Tuning a minibinder against a Streptomyces CdiI domain protein

The target is a CdiI immunity protein domain-containing protein from Streptomyces, and the sequence used here may be just one domain of it. The site in play combines helical surface with neighboring loops, and the binder is an 83-residue minibinder.

Target sequence: MHFGVVVAILYCVQFSRELGESEVERIARMMLEQPFYDLTTEEEYASITAALAEDSWDRDLSWQPHDESSVRDFLRRLLERLDELRPWREPPFRALGLDR

Starting binder: SEFEEFLEFVENLNEGGVEFFVNQPYEEGDEEPSPPLISLSSAKYSVEEIKEILRKAKDKAKRPLVLAAIDADGNILKRVRVQ

Predicted complex (target, then binder):
């Protein structure tokens, strides 16, 4: 589990006025095409799931404007959107550089 | 400068699993928030590639930029605003 996935997502939306459906779609597409760090999309999905299972986050997130309840709702909708986009295209295929 | 300090941080980074971001902050009058201009993984790019990409982004920027380095545990290792 890598909480850095949540922080990276928040960094990408720190300047968004609201965490709406357009932001859900934008981040979902980003994670499918260019997962953060050296992780697969499955590993990122699992990291978000694990973060949502925690009752509270023992991290300082005051550097960005969205409150924790809004962030949690956003992450749940993000997981739902990622599930709608299954099957995800190419984890093994992109590792070989044979992308369409 | 803040930018050169960030490049020195990149040069001296000894760990993998760092994501680098370049953002253009929202300004009054903008219709939509800007996404990160660049998102780079230290696992996928060399130090010299990261530095070159950052230099090009700064040279092309028409607004101040925010640069950040974030590790996989969620720590913001460095964050600077550059003109």
């Amino acid at each position: 589990m890598h909480f850095g996935v949540v922080v990276a997502i928040l960094y990408c939306v720190q300047f968004s006025r609201e965490l709406g459906e357009s932001e859900v779609e934008r981040i979902a597409r980003m994670m499918l095409e260019q997962p953060f760090y050296d992780l697969t999309t499955e590993e990122e999905y699992a990291s978000i799931t694990a973060a949502l299972a925690e009752d509270s986050w023992d991290r300082d997130l005051s550097w960005q404007p969205h409150d924790e309840s809004s962030v949690r709702d956003f992450l749940r909708r993000l997981l739902e959107r990622l599930d709608e986009l299954r099957p995800w295209r190419e984890p093994p295929f992109r590792a070989l550089g044979l992308d369409r | 400068s803040e930018f050169e300090e960030f490049l020195e941080f990149v040069e001296n980074l000894n760990e993998g699993g760092v994501e680098f971001f370049v953002n253009q902050p929202y300004e009054e009058g903008d219709e939509e928030p800007s996404p990160p201009l660049i998102s780079l993984s230290s696992a996928k790019y060399s130090v010299e590639e990261i530095k070159e990409i950052l230099r090009k982004a700064k040279d092309k920027a028409k607004r101040p930029l925010v640069l950040a380095a974030i590790d996989a545990d969620g720590n913001i290792l460095k964050r600077v605003r550059v003109q």

At the outset, the binder's strands lie against target helix residues such as V7, A8, Y11 and C12, and against the target loop around F36 and Y37. Each step mutates the running best, the top design so far, and is compared with it. All structures and effects on binding described here come from computation, with no experiment behind them.

What happens when the binder takes V18S, P36N and D73N? The combination is predicted to be neutral. Position 18 still only brushes target Y37, and position 73 stays at the fringe of target F3 and G4, now also grazing R59. Replacing binder P36 gives up packing on target C12, though binder L37 picks that up. Gains and losses may simply cancel, and the starting design remains the running best.

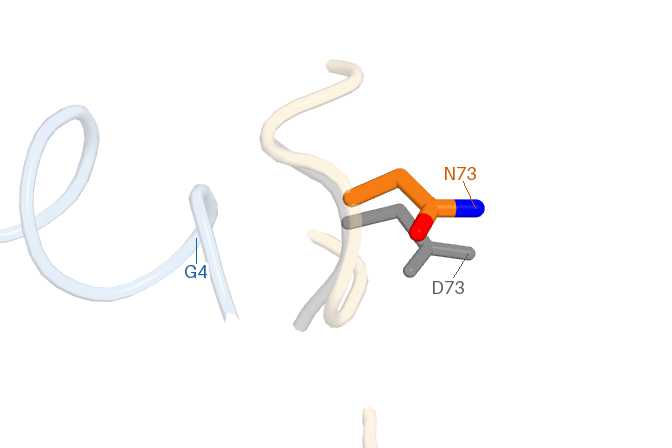
D73N beside target G4, with the old side chain in gray, the new one in orange and target residues in blue. Each close-up shows one of several predicted models, with close polar atoms joined by dashes; only those that persist from model to model count as bonds in the text.

How about G17N, S34P and L37A? Together they are predicted to be beneficial, and all three carry forward. The glycine on the binder's first strand region barely reached target Y37, whereas N17 packs on Y37 and D38 and hydrogen bonds to both the backbone and side chain of D38. Binder P34 and A37 make only glancing contacts. The asparagine's amide is therefore the likeliest contributor, though it is not tested alone.

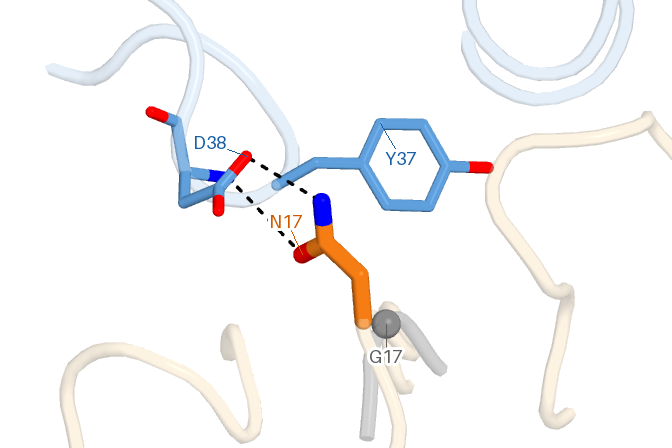
G17N with target Y37 and D38.

What do Y26E and A68W do? This pair is predicted to be deleterious and is dropped. The binder's loop tyrosine packed on and hydrogen bonded to target R17, while glutamate hardly touches it, despite the opposite charges. On the third strand, tryptophan keeps the alanine's contact with target Y11 and adds W63. Its bulk may be awkward there, but either mutation could be responsible.

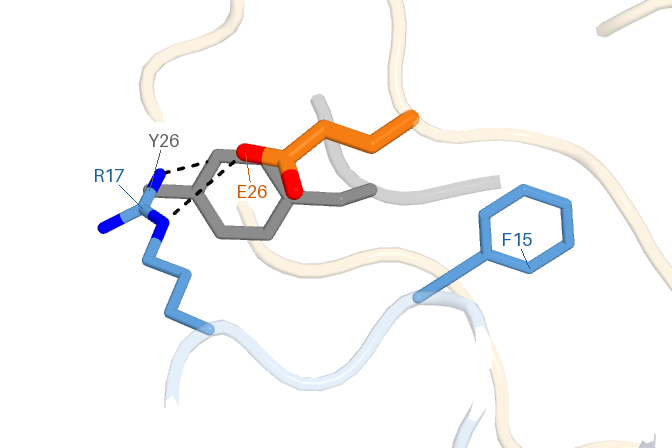
Y26E with target F15 and R17.

What comes of E19M with A72L? The prediction is beneficial, and both join the running best. On the first strand, methionine gives up the glutamate's hydrogen bond to the backbone of target Y37 but still packs on F36 and Y37. Binder L72 keeps the backbone-to-backbone hydrogen bond with target G4 and packs on H2, Y37 and L39. Greasy side chains plausibly suit this aromatic-rich patch.

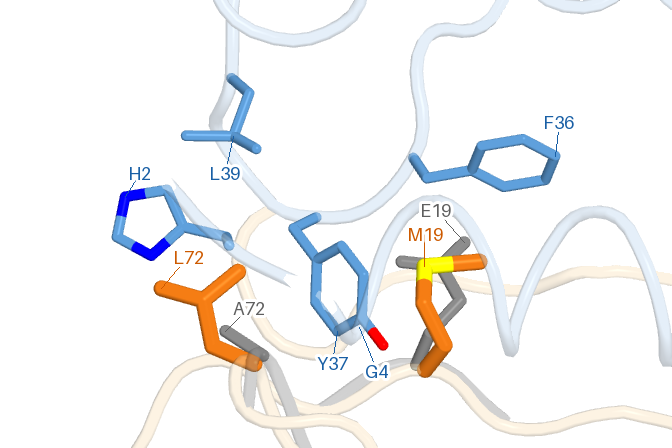
A72L and E19M with target H2, G4, F36, Y37 and L39.

How does the binder respond to N23D and I70V? These are predicted to be deleterious, so neither is kept. Aspartate at 23, on the first strand, retains contact with target Q14 and F15 but loses the asparagine's hydrogen bond to the Y11 backbone. On the third strand, V70 packs on target V7 and Y11 as isoleucine did, and adds a backbone hydrogen bond to Y37. Binder F21 also loses its hold on target C12 and F36, which may be part of the cost.

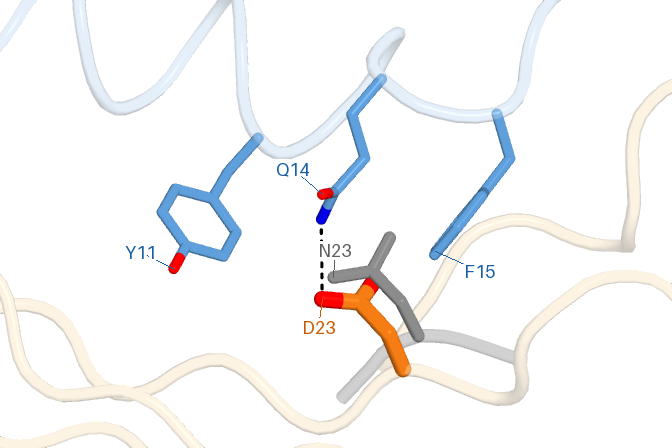
N23D with target Y11, Q14 and F15.

What if I70V is paired with S41D? That pairing is predicted to be deleterious too, and is set aside. V70 behaves as before. On the second strand, binder S41 hydrogen bonded to the backbone of target Y37, whereas aspartate bonds to the backbone of D38, and binder N17 loses its bond to the D38 side chain. A negative charge so near the target's own aspartate may be unwelcome.

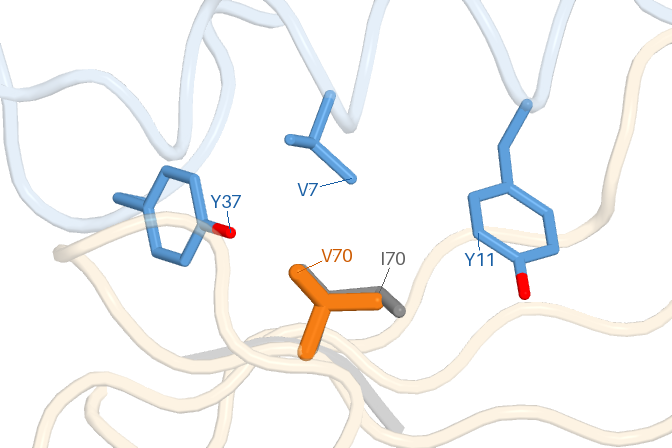
I70V with target V7, Y11 and Y37.

And I70V with A43K? Here the mutations are predicted to be beneficial, and both are adopted. V70 again makes its backbone hydrogen bond to target Y37. The loop lysine packs on target D38, as alanine did, while binder N17 loses some of its contact with D38. No salt bridge appears, but a positive charge near that aspartate could help. Valine at 70 is evidently tolerated, which casts suspicion on its partners in the previous two steps.

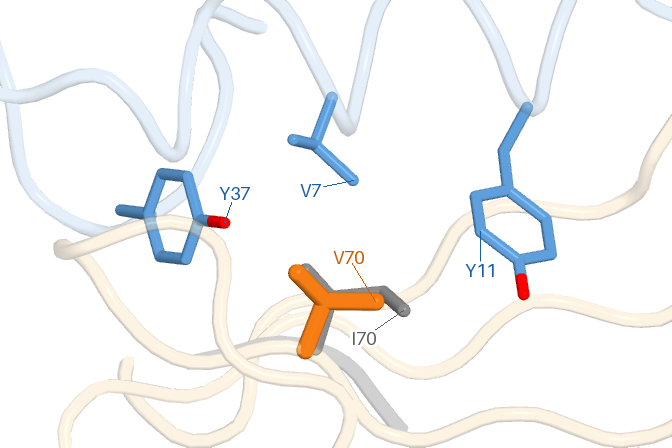
I70V alongside target V7, Y11 and Y37.

What is the effect of N17M and G74Y? It is predicted to be strongly deleterious, and the running best stands. The model cannot place this variant on the target with confidence, so there are no new contacts to read. Methionine cannot reproduce the hydrogen bond from binder N17 to target D38, and tyrosine adds a large ring where the binder's loop glycine skimmed target F3, G4 and V7. Either could be the problem.

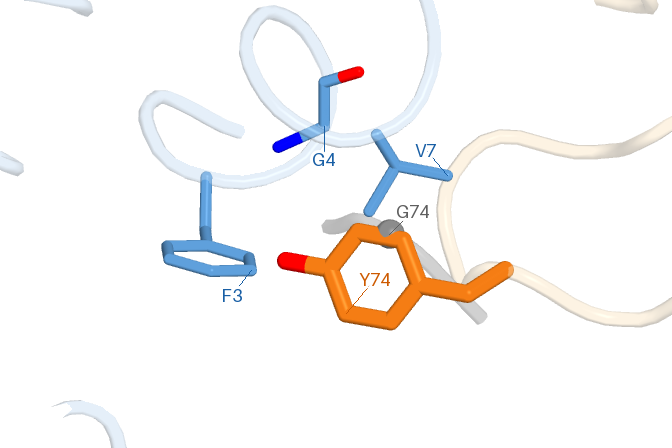
G74Y with target F3, G4 and V7.

Where do N23V and S41P lead? They are predicted to be deleterious and are discarded. Valine packs on target Y11, Q14 and F15 but cannot make the asparagine's hydrogen bond to Q14. Proline loses the serine's packing and hydrogen bond at target Y37, and binder K44 lets go of the target P35 backbone. Proline also lacks a backbone NH, so it may disturb the strand itself.

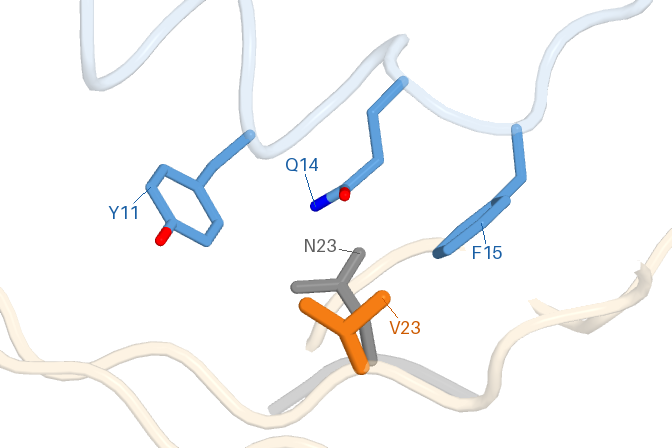
N23V with target Y11, Q14 and F15.

How do N17Y and R79W fare? A strongly deleterious effect is predicted, and neither survives. Tyrosine at 17 loses the hydrogen bond to target D38 and only grazes Y37. On the fourth strand, arginine had faint contact with target Y11 and W63, and tryptophan makes no lasting contact. Binder S41 also loses its bond to the target Y37 backbone. Both large replacements of N17 come with heavy losses, suggesting that a compact polar residue fits best.

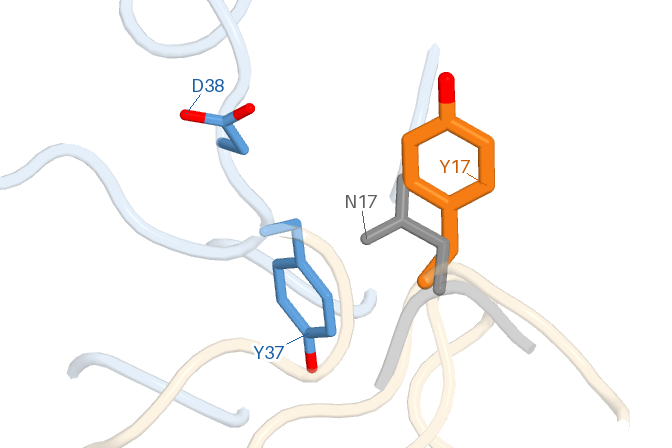
N17Y with target Y37 and D38.

What about M19D and S41Q? The pair is predicted to be deleterious, leaving the running best unchanged. Aspartate at 19 hydrogen bonds to the backbone of target Y37 but abandons the methionine's packing on F36. Glutamine at 41 bonds to the backbone of target P35 instead of Y37, and binder K44 and V70 lose their bonds to Y37 too. The new polar contacts seem a poor trade for the old arrangement.

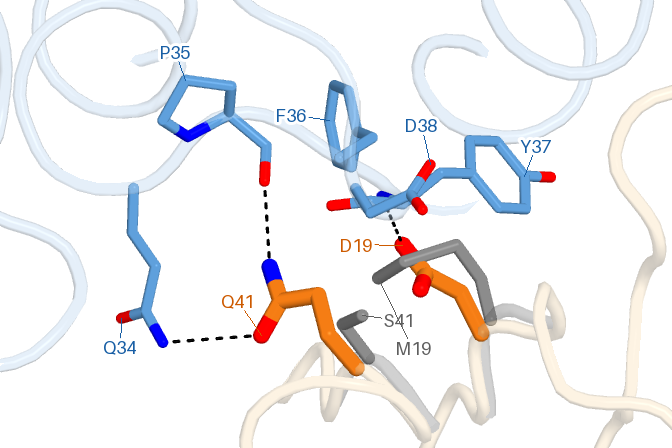
S41Q and M19D with target Q34, P35, F36, Y37 and D38.

What changes with Y26P and R81K? These mutations are predicted to be beneficial, and both stay. By now the binder's Y26 merely brushes target F15, while proline packs against it. Position 81, on the fourth strand, makes no stable target contact as either residue. Proline's ring is a good partner for an aromatic face and may also steady the loop, so it is the more plausible source of the gain.

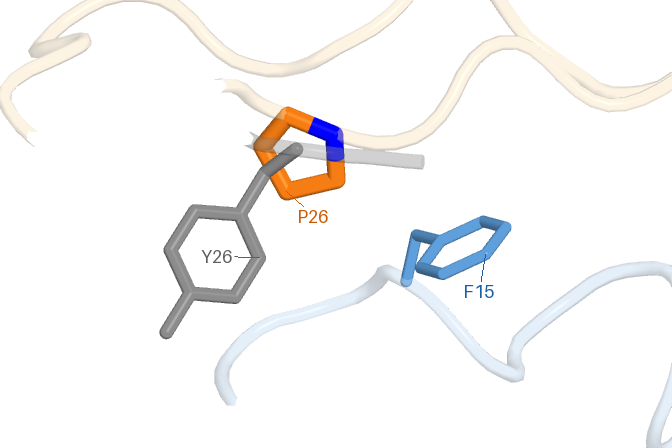
Y26P with target F15.

What follows from E49V and L72F? They are predicted to be strongly deleterious and go no further. Valine in the binder's second helix removes a salt bridge to target R94. Phenylalanine at 72 touches the same target residues as leucine, H2, Y37 and L39, and keeps the backbone bond to G4. The rigid ring may fit less comfortably, but the contacts do not explain so large a drop.

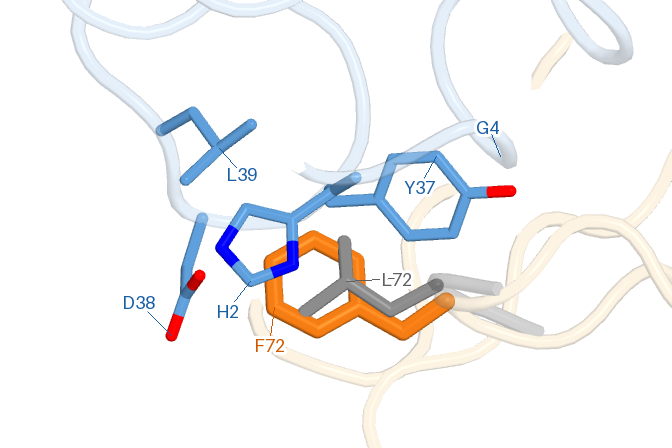
L72F with target H2, G4, Y37, D38 and L39.

How does the design take P25A and I76T? The change is predicted to be beneficial, and it becomes the running best. Alanine packs on target F15, as proline did. In the loop at 76, threonine trades the isoleucine's packing on target Y11 and W63 for a hydrogen bond to Y11, a natural match between hydroxyls. Binder F21, N23 and V66 gain packing on target F36, Q14 and F15, respectively. The salt bridge from binder E49 to target R94 disappears, so it looks dispensable.

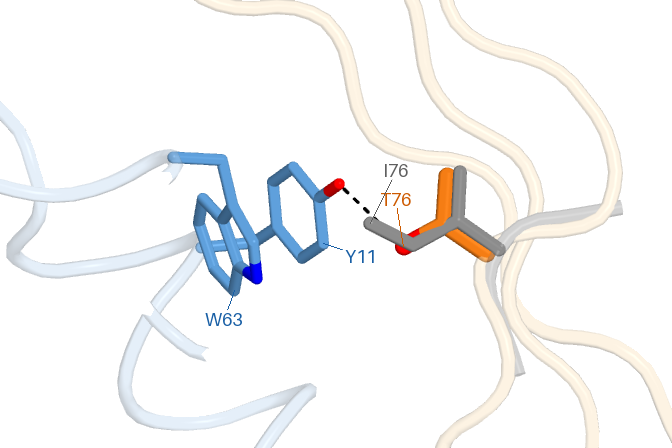
I76T with target Y11 and W63.

What do Y45K, E49A and G74S bring? The trio is predicted to be strongly deleterious and is rejected, with no reliable bound arrangement emerging. Beforehand, binder Y45 packed on target L96, E49 had no lasting contact, and G74 lay close to target F3, G4 and V7. Both variants that replace G74 lose a dependable pose, hinting that this loop needs glycine's small size or flexibility. Losing the tyrosine could matter as well.

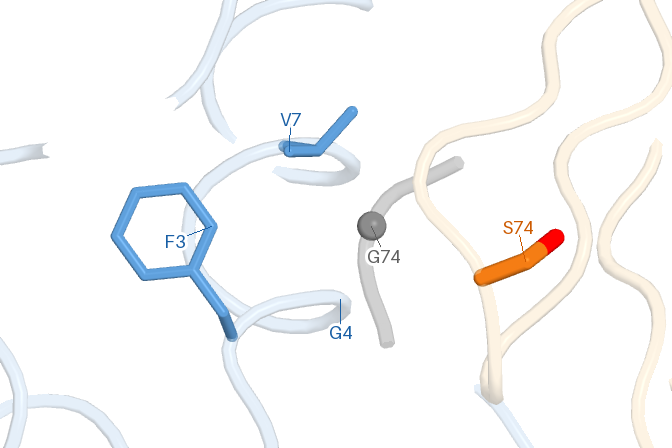
G74S, with the variant laid onto the earlier design's pose, beside target F3, G4 and V7.

What is the result of N23D, E31D and E49M? The set is predicted to be neutral, so the running best is retained. Binder D23 swaps the hydrogen bond to the target Y11 backbone for one to Q14 and still packs on Q14 and F15. The loop residue at 31 loses its backbone bond to target R17, and position 49 stays out of contact. N23D appears tolerable here, so its earlier showing may have depended on context.

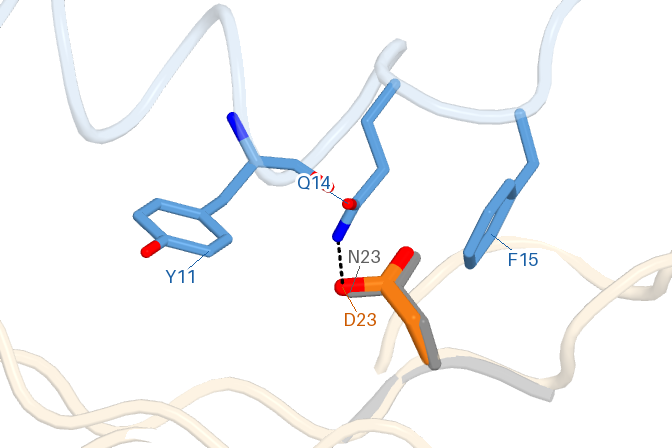
N23D alongside target Y11, Q14 and F15.

How do F21N and E31R play out? Their effect is predicted to be deleterious, and they are left behind. On the first strand, binder F21 packed on target A8, Y11, C12 and F36, whereas asparagine reaches only Y11. Arginine at 31 loses the backbone bond to target R17, but so did aspartate in the neutral step. That points toward the missing ring, which filled a largely nonpolar hollow, though charge repulsion from target R17 could contribute.

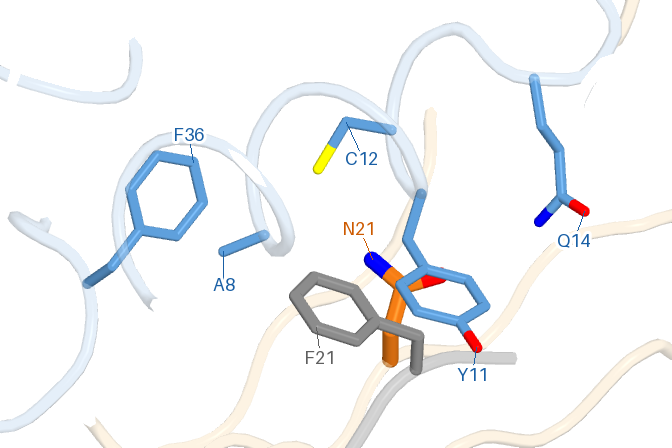
F21N with target A8, Y11, C12, Q14 and F36.

What happens with K44Y and A68R? The two are predicted to be strongly deleterious and are not kept. The binder's loop lysine hydrogen bonded to the backbones of target P35 and Y37. Tyrosine loses these bonds, keeping contact with F93 and adding Q34. Arginine at 68 gains a hydrogen bond to target Y11, but binder F21 pulls away from target C12 and F36. As with tryptophan, a large residue at 68 may crowd the interface.

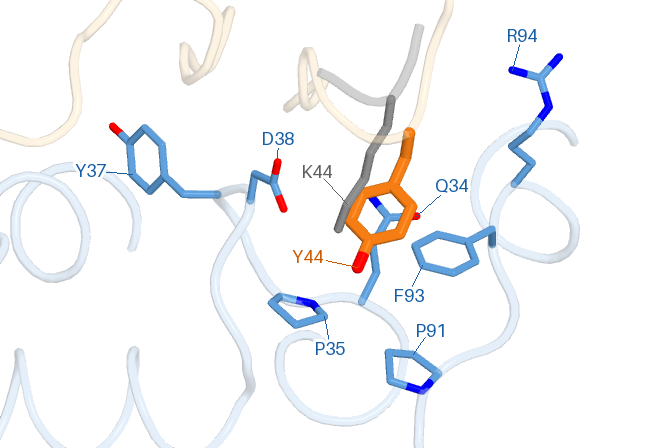
K44Y with target Q34, P35, Y37, D38, P91, F93 and R94.

The overall best is the design reached with P25A and I76T, which also carries G17N, E19M, Y26P, S34P, L37A, A43K, I70V, A72L and R81K. It is predicted to be a large improvement on the start, and its interface is modelled with confidence.

Final binder: SEFEEFLEFVENLNEGNVMFFVNQAPEEGDEEPPPPAISLSSKKYSVEEIKEILRKAKDKAKRPLVLAAVDLDGNTLKRVKVQ

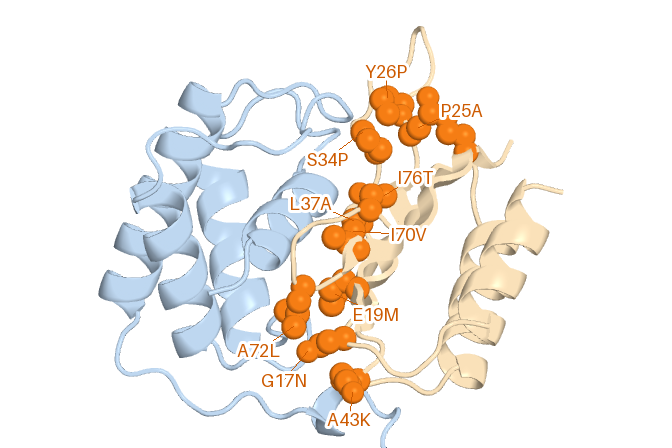
The final complex, with the target in pale blue, the binder in pale orange and side chains that differ from the start as orange spheres.

So what does this target want? The predictions favor a nonpolar center, with the binder's aromatic F21 against target A8, Y11, C12 and F36, M19 on F36 and Y37, V70 on V7 and Y11, and L72 on H2 and Y37. They favor well-placed hydrogen bonds around it: binder N17 to target D38, S41 and K44 to the backbone of the target's P35 to Y37 loop, N23 and T76 to Y11, and the binder backbone at 70 to 72 to Y37 and G4. Compact binder residues such as A25 and P26 suit target F15, while K43 sits by target D38 and Y45 covers L96.

The predictions disfavor variants with bulky residues at binder positions 17 and 68, phenylalanine at 72, short polar residues at 19 or 21, or replacements for S41, K44 and G74. Because every mutation arrives with at least one other, these preferences are inferences from combinations, and whether any of the designs really binds remains unknown.